# Designing a nanobody against a Gordonia IPT/TIG protein

The target is an IPT/TIG domain-containing protein from Gordonia, possibly just one domain of it. The site combines β-strands with neighbouring loops, offering both aromatic side chains and polar groups.

Target sequence: MHTSFTPARRAATAVLATGIALGGLVAVDSAADAAPRPTVSVSKTSNLNPNGEWLTVSGKGFSGKNFGIYVGLAQDNKYGPTKQNSFGETKWLKPNEIRGGKFTTRIKVKAVSGKINCKVNRCSIRTLSAHGVPDRTQDTKTPVSFRAF

Starting nanobody: QVKLEESGGGLVQAGGSLRLSCAASERLDGDYAMAWFRQAPGAEREFVAVILWRRGPTYYADSVKGRFTISRDNAKVTVYLQMNNLKREDTAVYFCAVDRIVTGGQFGAPGIYWGQGTQVTVSS

All structures and outcomes here are model predictions, untested by experiment. Numbering runs sequentially along each chain and follows no antibody scheme.

Of the nanobody's three binding loops, CDR2 initially lies against target F67, W92 and H131, while CDR3 covers target Y70 and its surroundings. Framework residues meet the target loop from G132 to P134. Each variant is made from and compared with the parent, the best design so far. All swaps are in the binder.

## CDR1 and the far end of CDR3

What happens when A33L in CDR1 is paired with Y113D in CDR3?

Result: The variant ranks worse, so the parent stays. Binder A33 grazes target H131 in the parent, and binder Y113 rests on target Q84. Leucine might crowd the histidine, and aspartate replaces a ring with a charge. The model cannot place the variant reliably, however, and neither swap can be singled out.

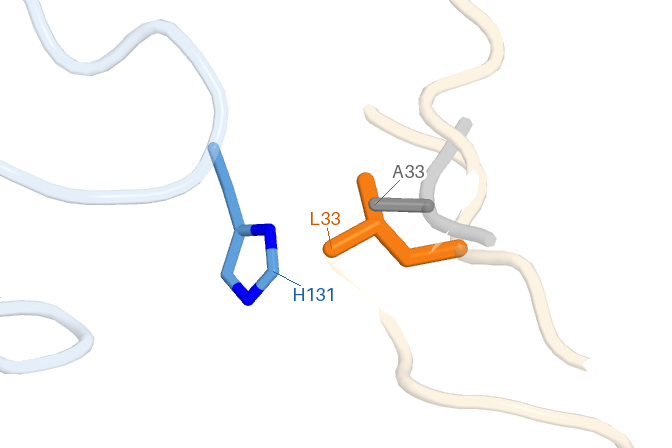
A33L is shown near target H131, with the old side chain gray, the new one orange and the target blue. The close-ups each come from a single predicted structure, whose polar contacts are dashed; some don't hold up in repeat predictions, and the text doesn't count them.

How does P110R in CDR3 fare?

Result: It ranks far better and becomes the parent. Arginine keeps proline's contacts with target Y70 and F87, adds target T90, and hydrogen-bonds to the backbone of target P81. Its own backbone pairs with that of target G88. The nanobody shifts, bringing binder D31 onto target W92 while giving up some framework contacts. The gain plausibly comes from arginine's reach and hydrogen-bond donors, along with a backbone NH that proline lacks.

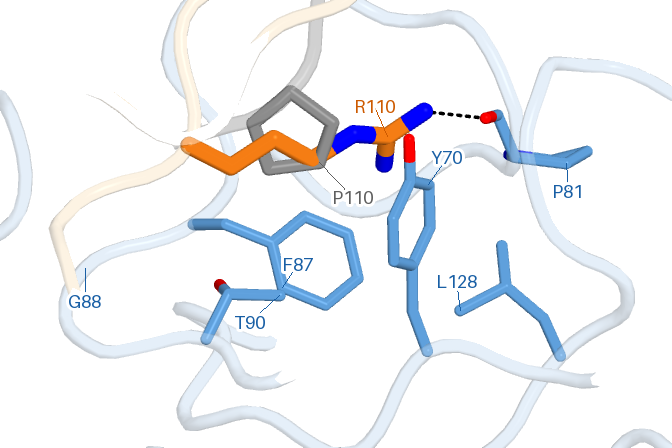
P110R is shown among target Y70, P81, F87, G88 and T90.

## The middle of CDR3

What do I101V and Q106W do together?

Result: The variant is far less likely to bind, by the model, and is dropped. Binder I101 lies against target Y70, K91 and W92, whereas the shorter valine keeps only Y70. Binder Q106 has no lasting partner, and tryptophan merely brushes target W54, E89 and K108. A backbone bond between binder G108 and target T90 also disappears. Either swap could be responsible.

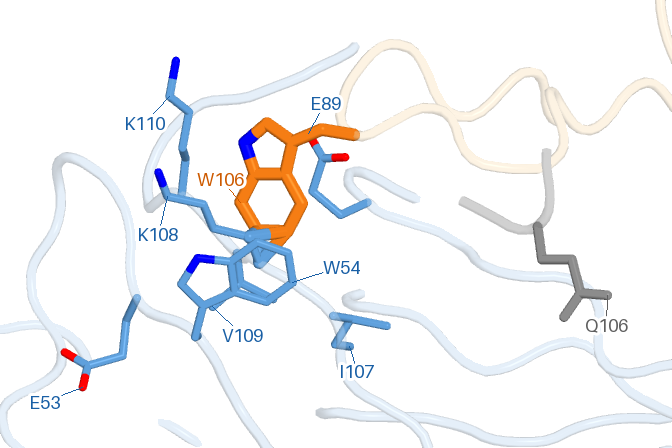
An overlay shows Q106W near target W54, E89 and K108.

What if one ring replaces another, as in F107H?

Result: This ranks worse, and phenylalanine stays. Binder F107 sits against target W54, K91 and I107, while histidine only skims target T90 and R106. The smaller, more polar ring probably covers this surface less well.

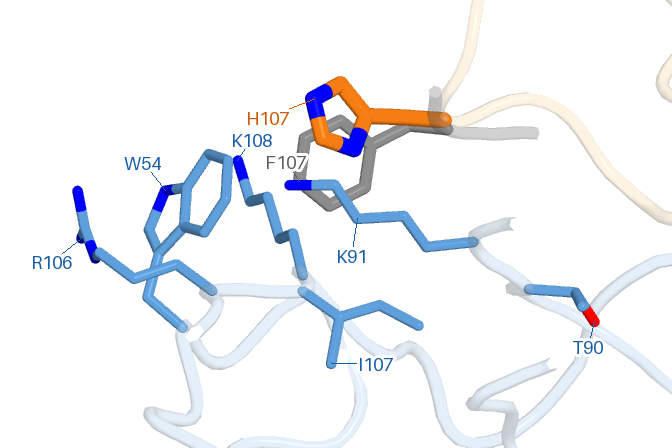
F107H is shown with target W54, T90, K91, R106 and I107.

What comes of G104R, which gives a glycine position a long, charged side chain?

Result: The variant is expected to be a stronger binder and is carried forward. Neither residue holds a contact with the target. Nearby, binder Q106 gains packing and a hydrogen bond with target K108, and binder F107 leaves target W54 and gains target E89. Binder I101 loses target K91 and W92. The benefit seems indirect, perhaps because replacing a flexible glycine changes the loop's preferred shape.

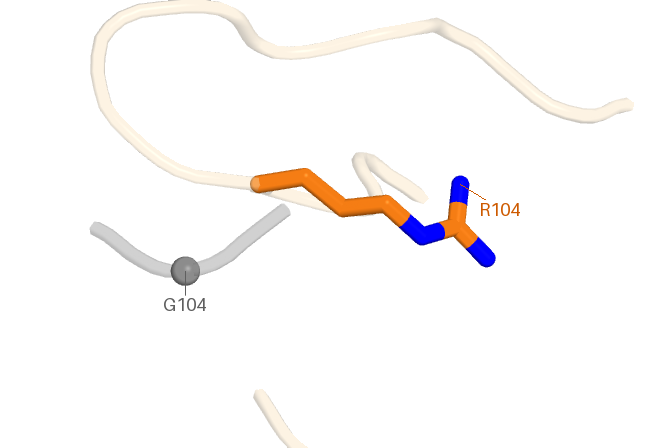
An overlay shows G104R, with no target residue close enough to draw.

How does the same loop take V102P?

Result: The variant ranks far worse and is set aside. Position 102 has no stable target partner before or after, yet binder Q106 loses its hold on target W54 and K108. Proline restricts the backbone and may bend the loop away from those contacts.

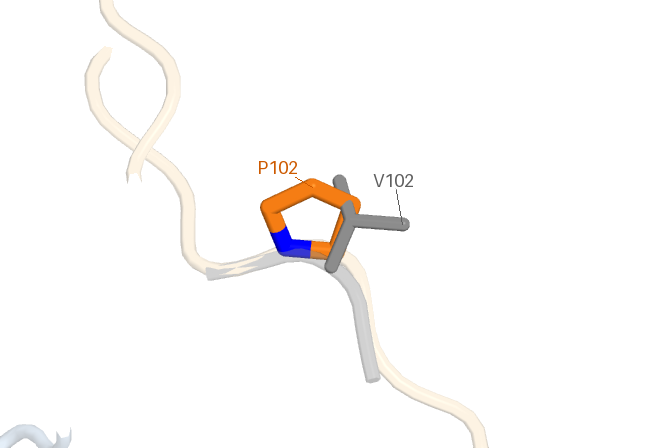
V102P is shown, with no target residue close enough to draw.

## CDR2 and the flanks of CDR3

What follows from combining P57T and Y59I in CDR2?

Result: By the model, this variant is more likely to bind, and both swaps join the parent. Threonine rests on target F67, as proline does. Isoleucine keeps tyrosine's contacts with target N66 and F67 but gives up target V133 and P134. In the binder's framework, W114 gains a hydrogen bond to the backbone of target T82. The nanobody may settle more comfortably, but the credit cannot be divided between the swaps.

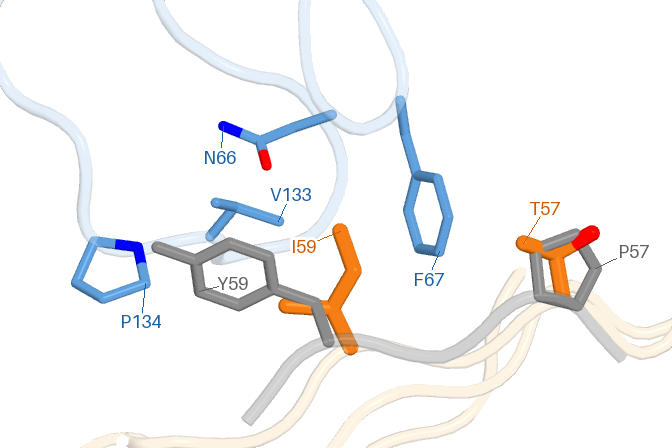
P57T and Y59I are shown with target N66, F67, V133 and P134.

Does moving a side-chain branch, with L52I in CDR2, make a difference?

Result: The variant ranks about the same, and leucine is kept. Both isomers contact target F67, W92 and H131, suggesting that this aromatic patch accepts either hydrophobic shape.

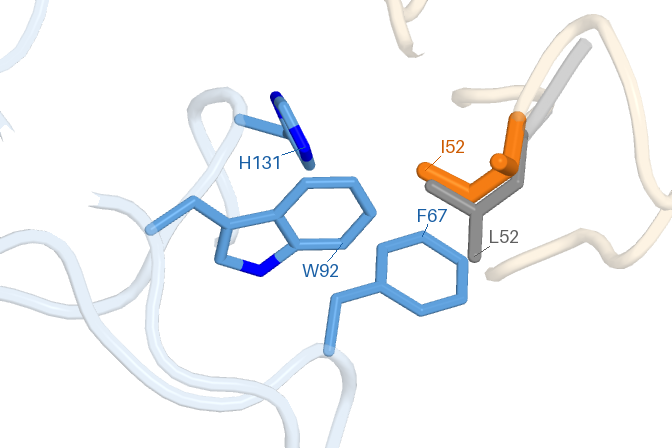
L52I is shown beside target F67, W92 and H131.

Where does R110A in CDR3 leave the design?

Result: It is expected to be a far weaker binder, so arginine remains. Packing against target Y70, F87 and T90 gives way to glancing contacts with target N85, F87, G88 and T90. The hydrogen bonds to target P81 and G88 vanish. Alanine also has a backbone NH, so the earlier gain probably depends on arginine's side chain, beyond simply removing proline.

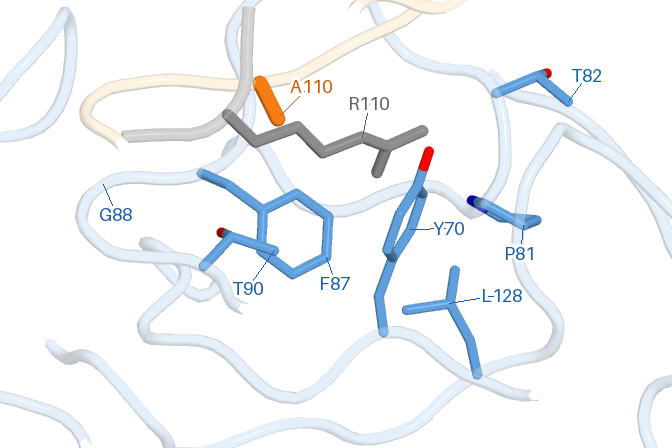
R110A is shown among target Y70, P81, F87, G88 and T90.

What does an aromatic ring do in CDR2, with T58F?

Result: The ranking hardly moves, and the parent stays. Both side chains only graze target F67, so the ring appears to find no extra surface to cover. Binder T57 loses its contact with that residue, at no evident cost.

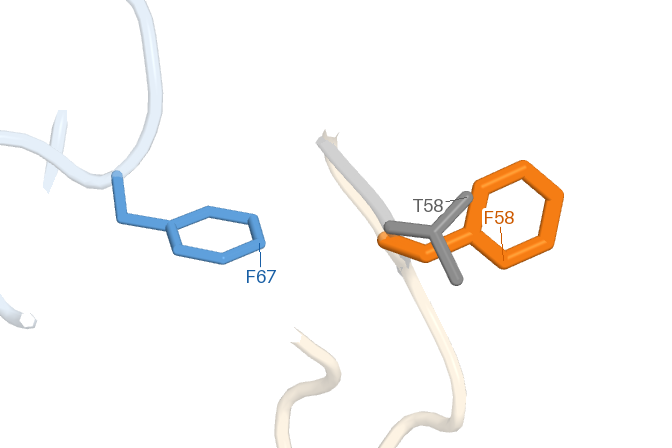
T58F is shown near target F67.

How does D99T, near the start of CDR3, turn out?

Result: It ranks far worse and is discarded. Binder D99 hydrogen-bonds to target Y70 and nestles against both Y70 and target H131. Neutral, branched threonine probably cannot reproduce the carboxylate's geometry, although there is no dependable model of the new complex to confirm this.

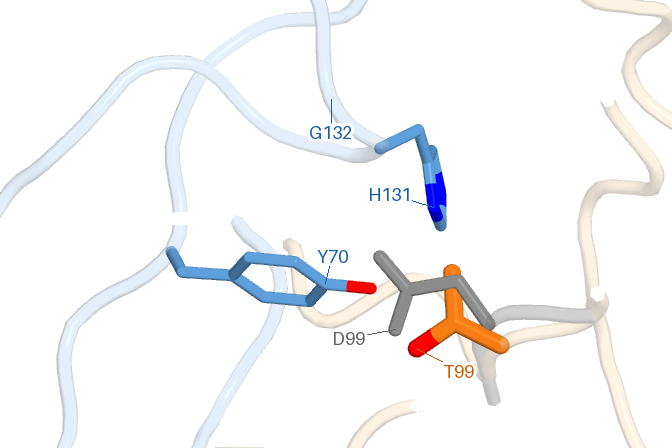
An overlay shows D99T with target Y70, H131 and G132.

And Y113Q, at the other end of the loop?

Result: This variant is about as likely to bind, by the model, and is not adopted. In this parent the tyrosine only brushes target Q84, and glutamine does likewise. The ring seems to contribute little here.

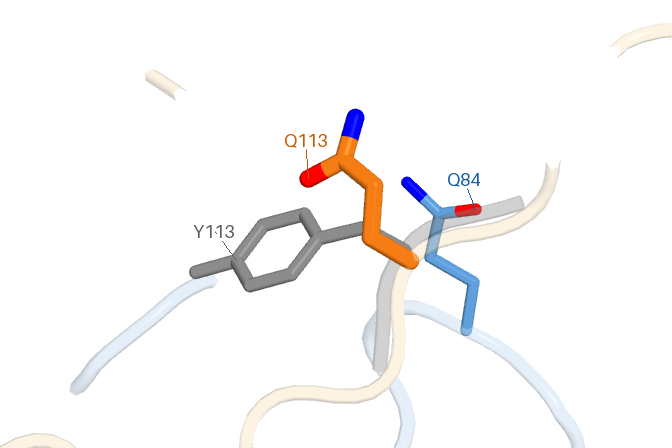
Y113Q is shown near target Q84.

What is the effect of D99G, which removes a CDR3 side chain?

Result: The model expects a far weaker binder, and the parent stands. Glycine has nothing to replace aspartate's contacts with target Y70 and H131, and the variant's placement is uncertain. Together with D99T, this suggests a need for aspartate's particular chemistry, since freeing space does not help.

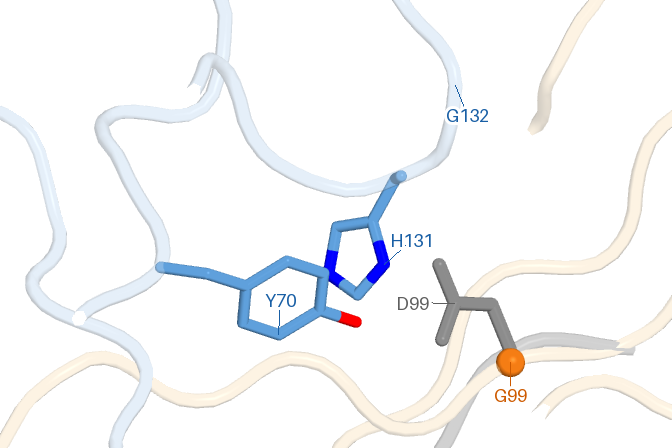
An overlay shows D99G with target Y70, H131 and G132.

## CDR3 and CDR1 around the target's aromatic residues

What happens with the adjacent CDR3 swaps R100L and I101Y?

Result: The pair ranks far worse, and neither is kept. Binder R100 lightly touches target Y70, while leucine finds no regular partner. At position 101, tyrosine keeps target Y70, trades target T90 for K91 and W92, and hydrogen-bonds to the W92 backbone. Meanwhile, binder F47, F107 and G108 lose contacts with target G132, G52 and E89, respectively. The bulkier ring or the loss of arginine may unsettle the wider fit despite the local gains.

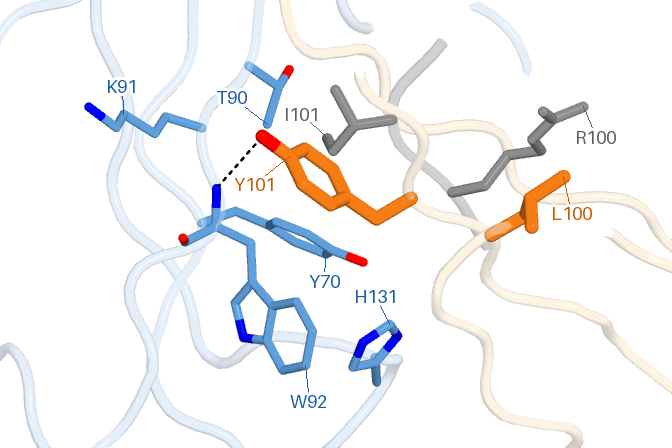
R100L and I101Y are shown with target Y70, T90, K91 and W92.

How does D31N in CDR1 fare alongside R110P in CDR3?

Result: Binding is far less likely, by the model, so the parent is retained. Binder D31 leans on target W92 and forms a salt bridge with target K94, whereas neutral asparagine loses the bridge and scarcely reaches W92. Proline still contacts target Y70, F87 and T90 but lacks the hydrogen bonds to target P81 and G88. The earlier swaps at 110 make R110P a likely contributor, while the cost of D31N alone is unknown.

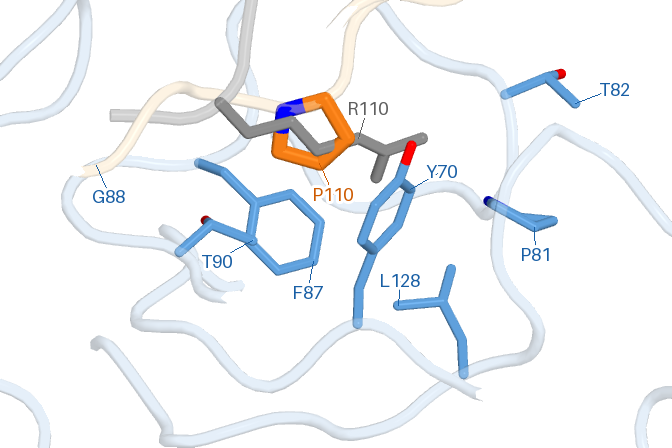
R110P is shown among target Y70, P81, F87, G88 and T90.

## The whole interface

The best design carries P57T, Y59I, G104R and P110R. It ranks far better than the start, and its interface is predicted with confidence.

Final nanobody: QVKLEESGGGLVQAGGSLRLSCAASERLDGDYAMAWFRQAPGAEREFVAVILWRRGTTIYADSVKGRFTISRDNAKVTVYLQMNNLKREDTAVYFCAVDRIVTRGQFGARGIYWGQGTQVTVSS

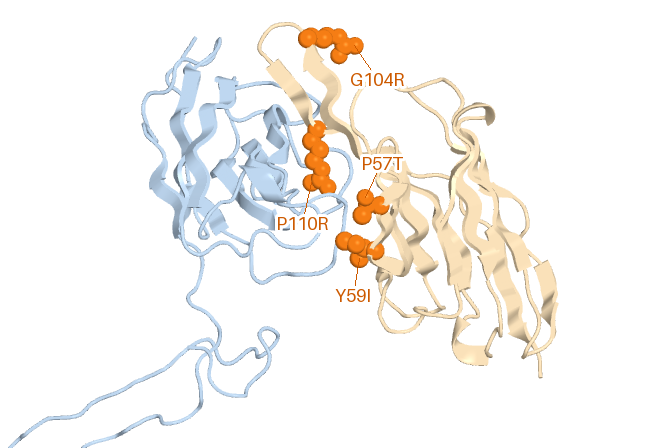
The final complex shows the target in pale blue and the binder in pale orange, with side chains that differ from the start as orange spheres.

The predictions favor a CDR3 anchored around target Y70. Binder position 99 does best with aspartate, which hydrogen-bonds to that tyrosine. Position 110 does best with arginine, which combines packing with bonds to the target backbone. Phenylalanine is preferred to histidine at binder 107, and arginine to glycine at 104, apparently for the loop's shape.

Around target F67, the predictions accept leucine or isoleucine at binder 52 and favor binder T57 and I59 as a pair. Binder positions 58 and 113 tolerate the single swaps tried. An acidic D31 facing target K94, along with binder R100, I101 and Q106, looks worth keeping, although these are changed only in paired swaps.

The model argues against threonine or glycine at 99, alanine or proline at 110, and proline at 102, where even a residue with no lasting target contact can disturb the rest of the loop.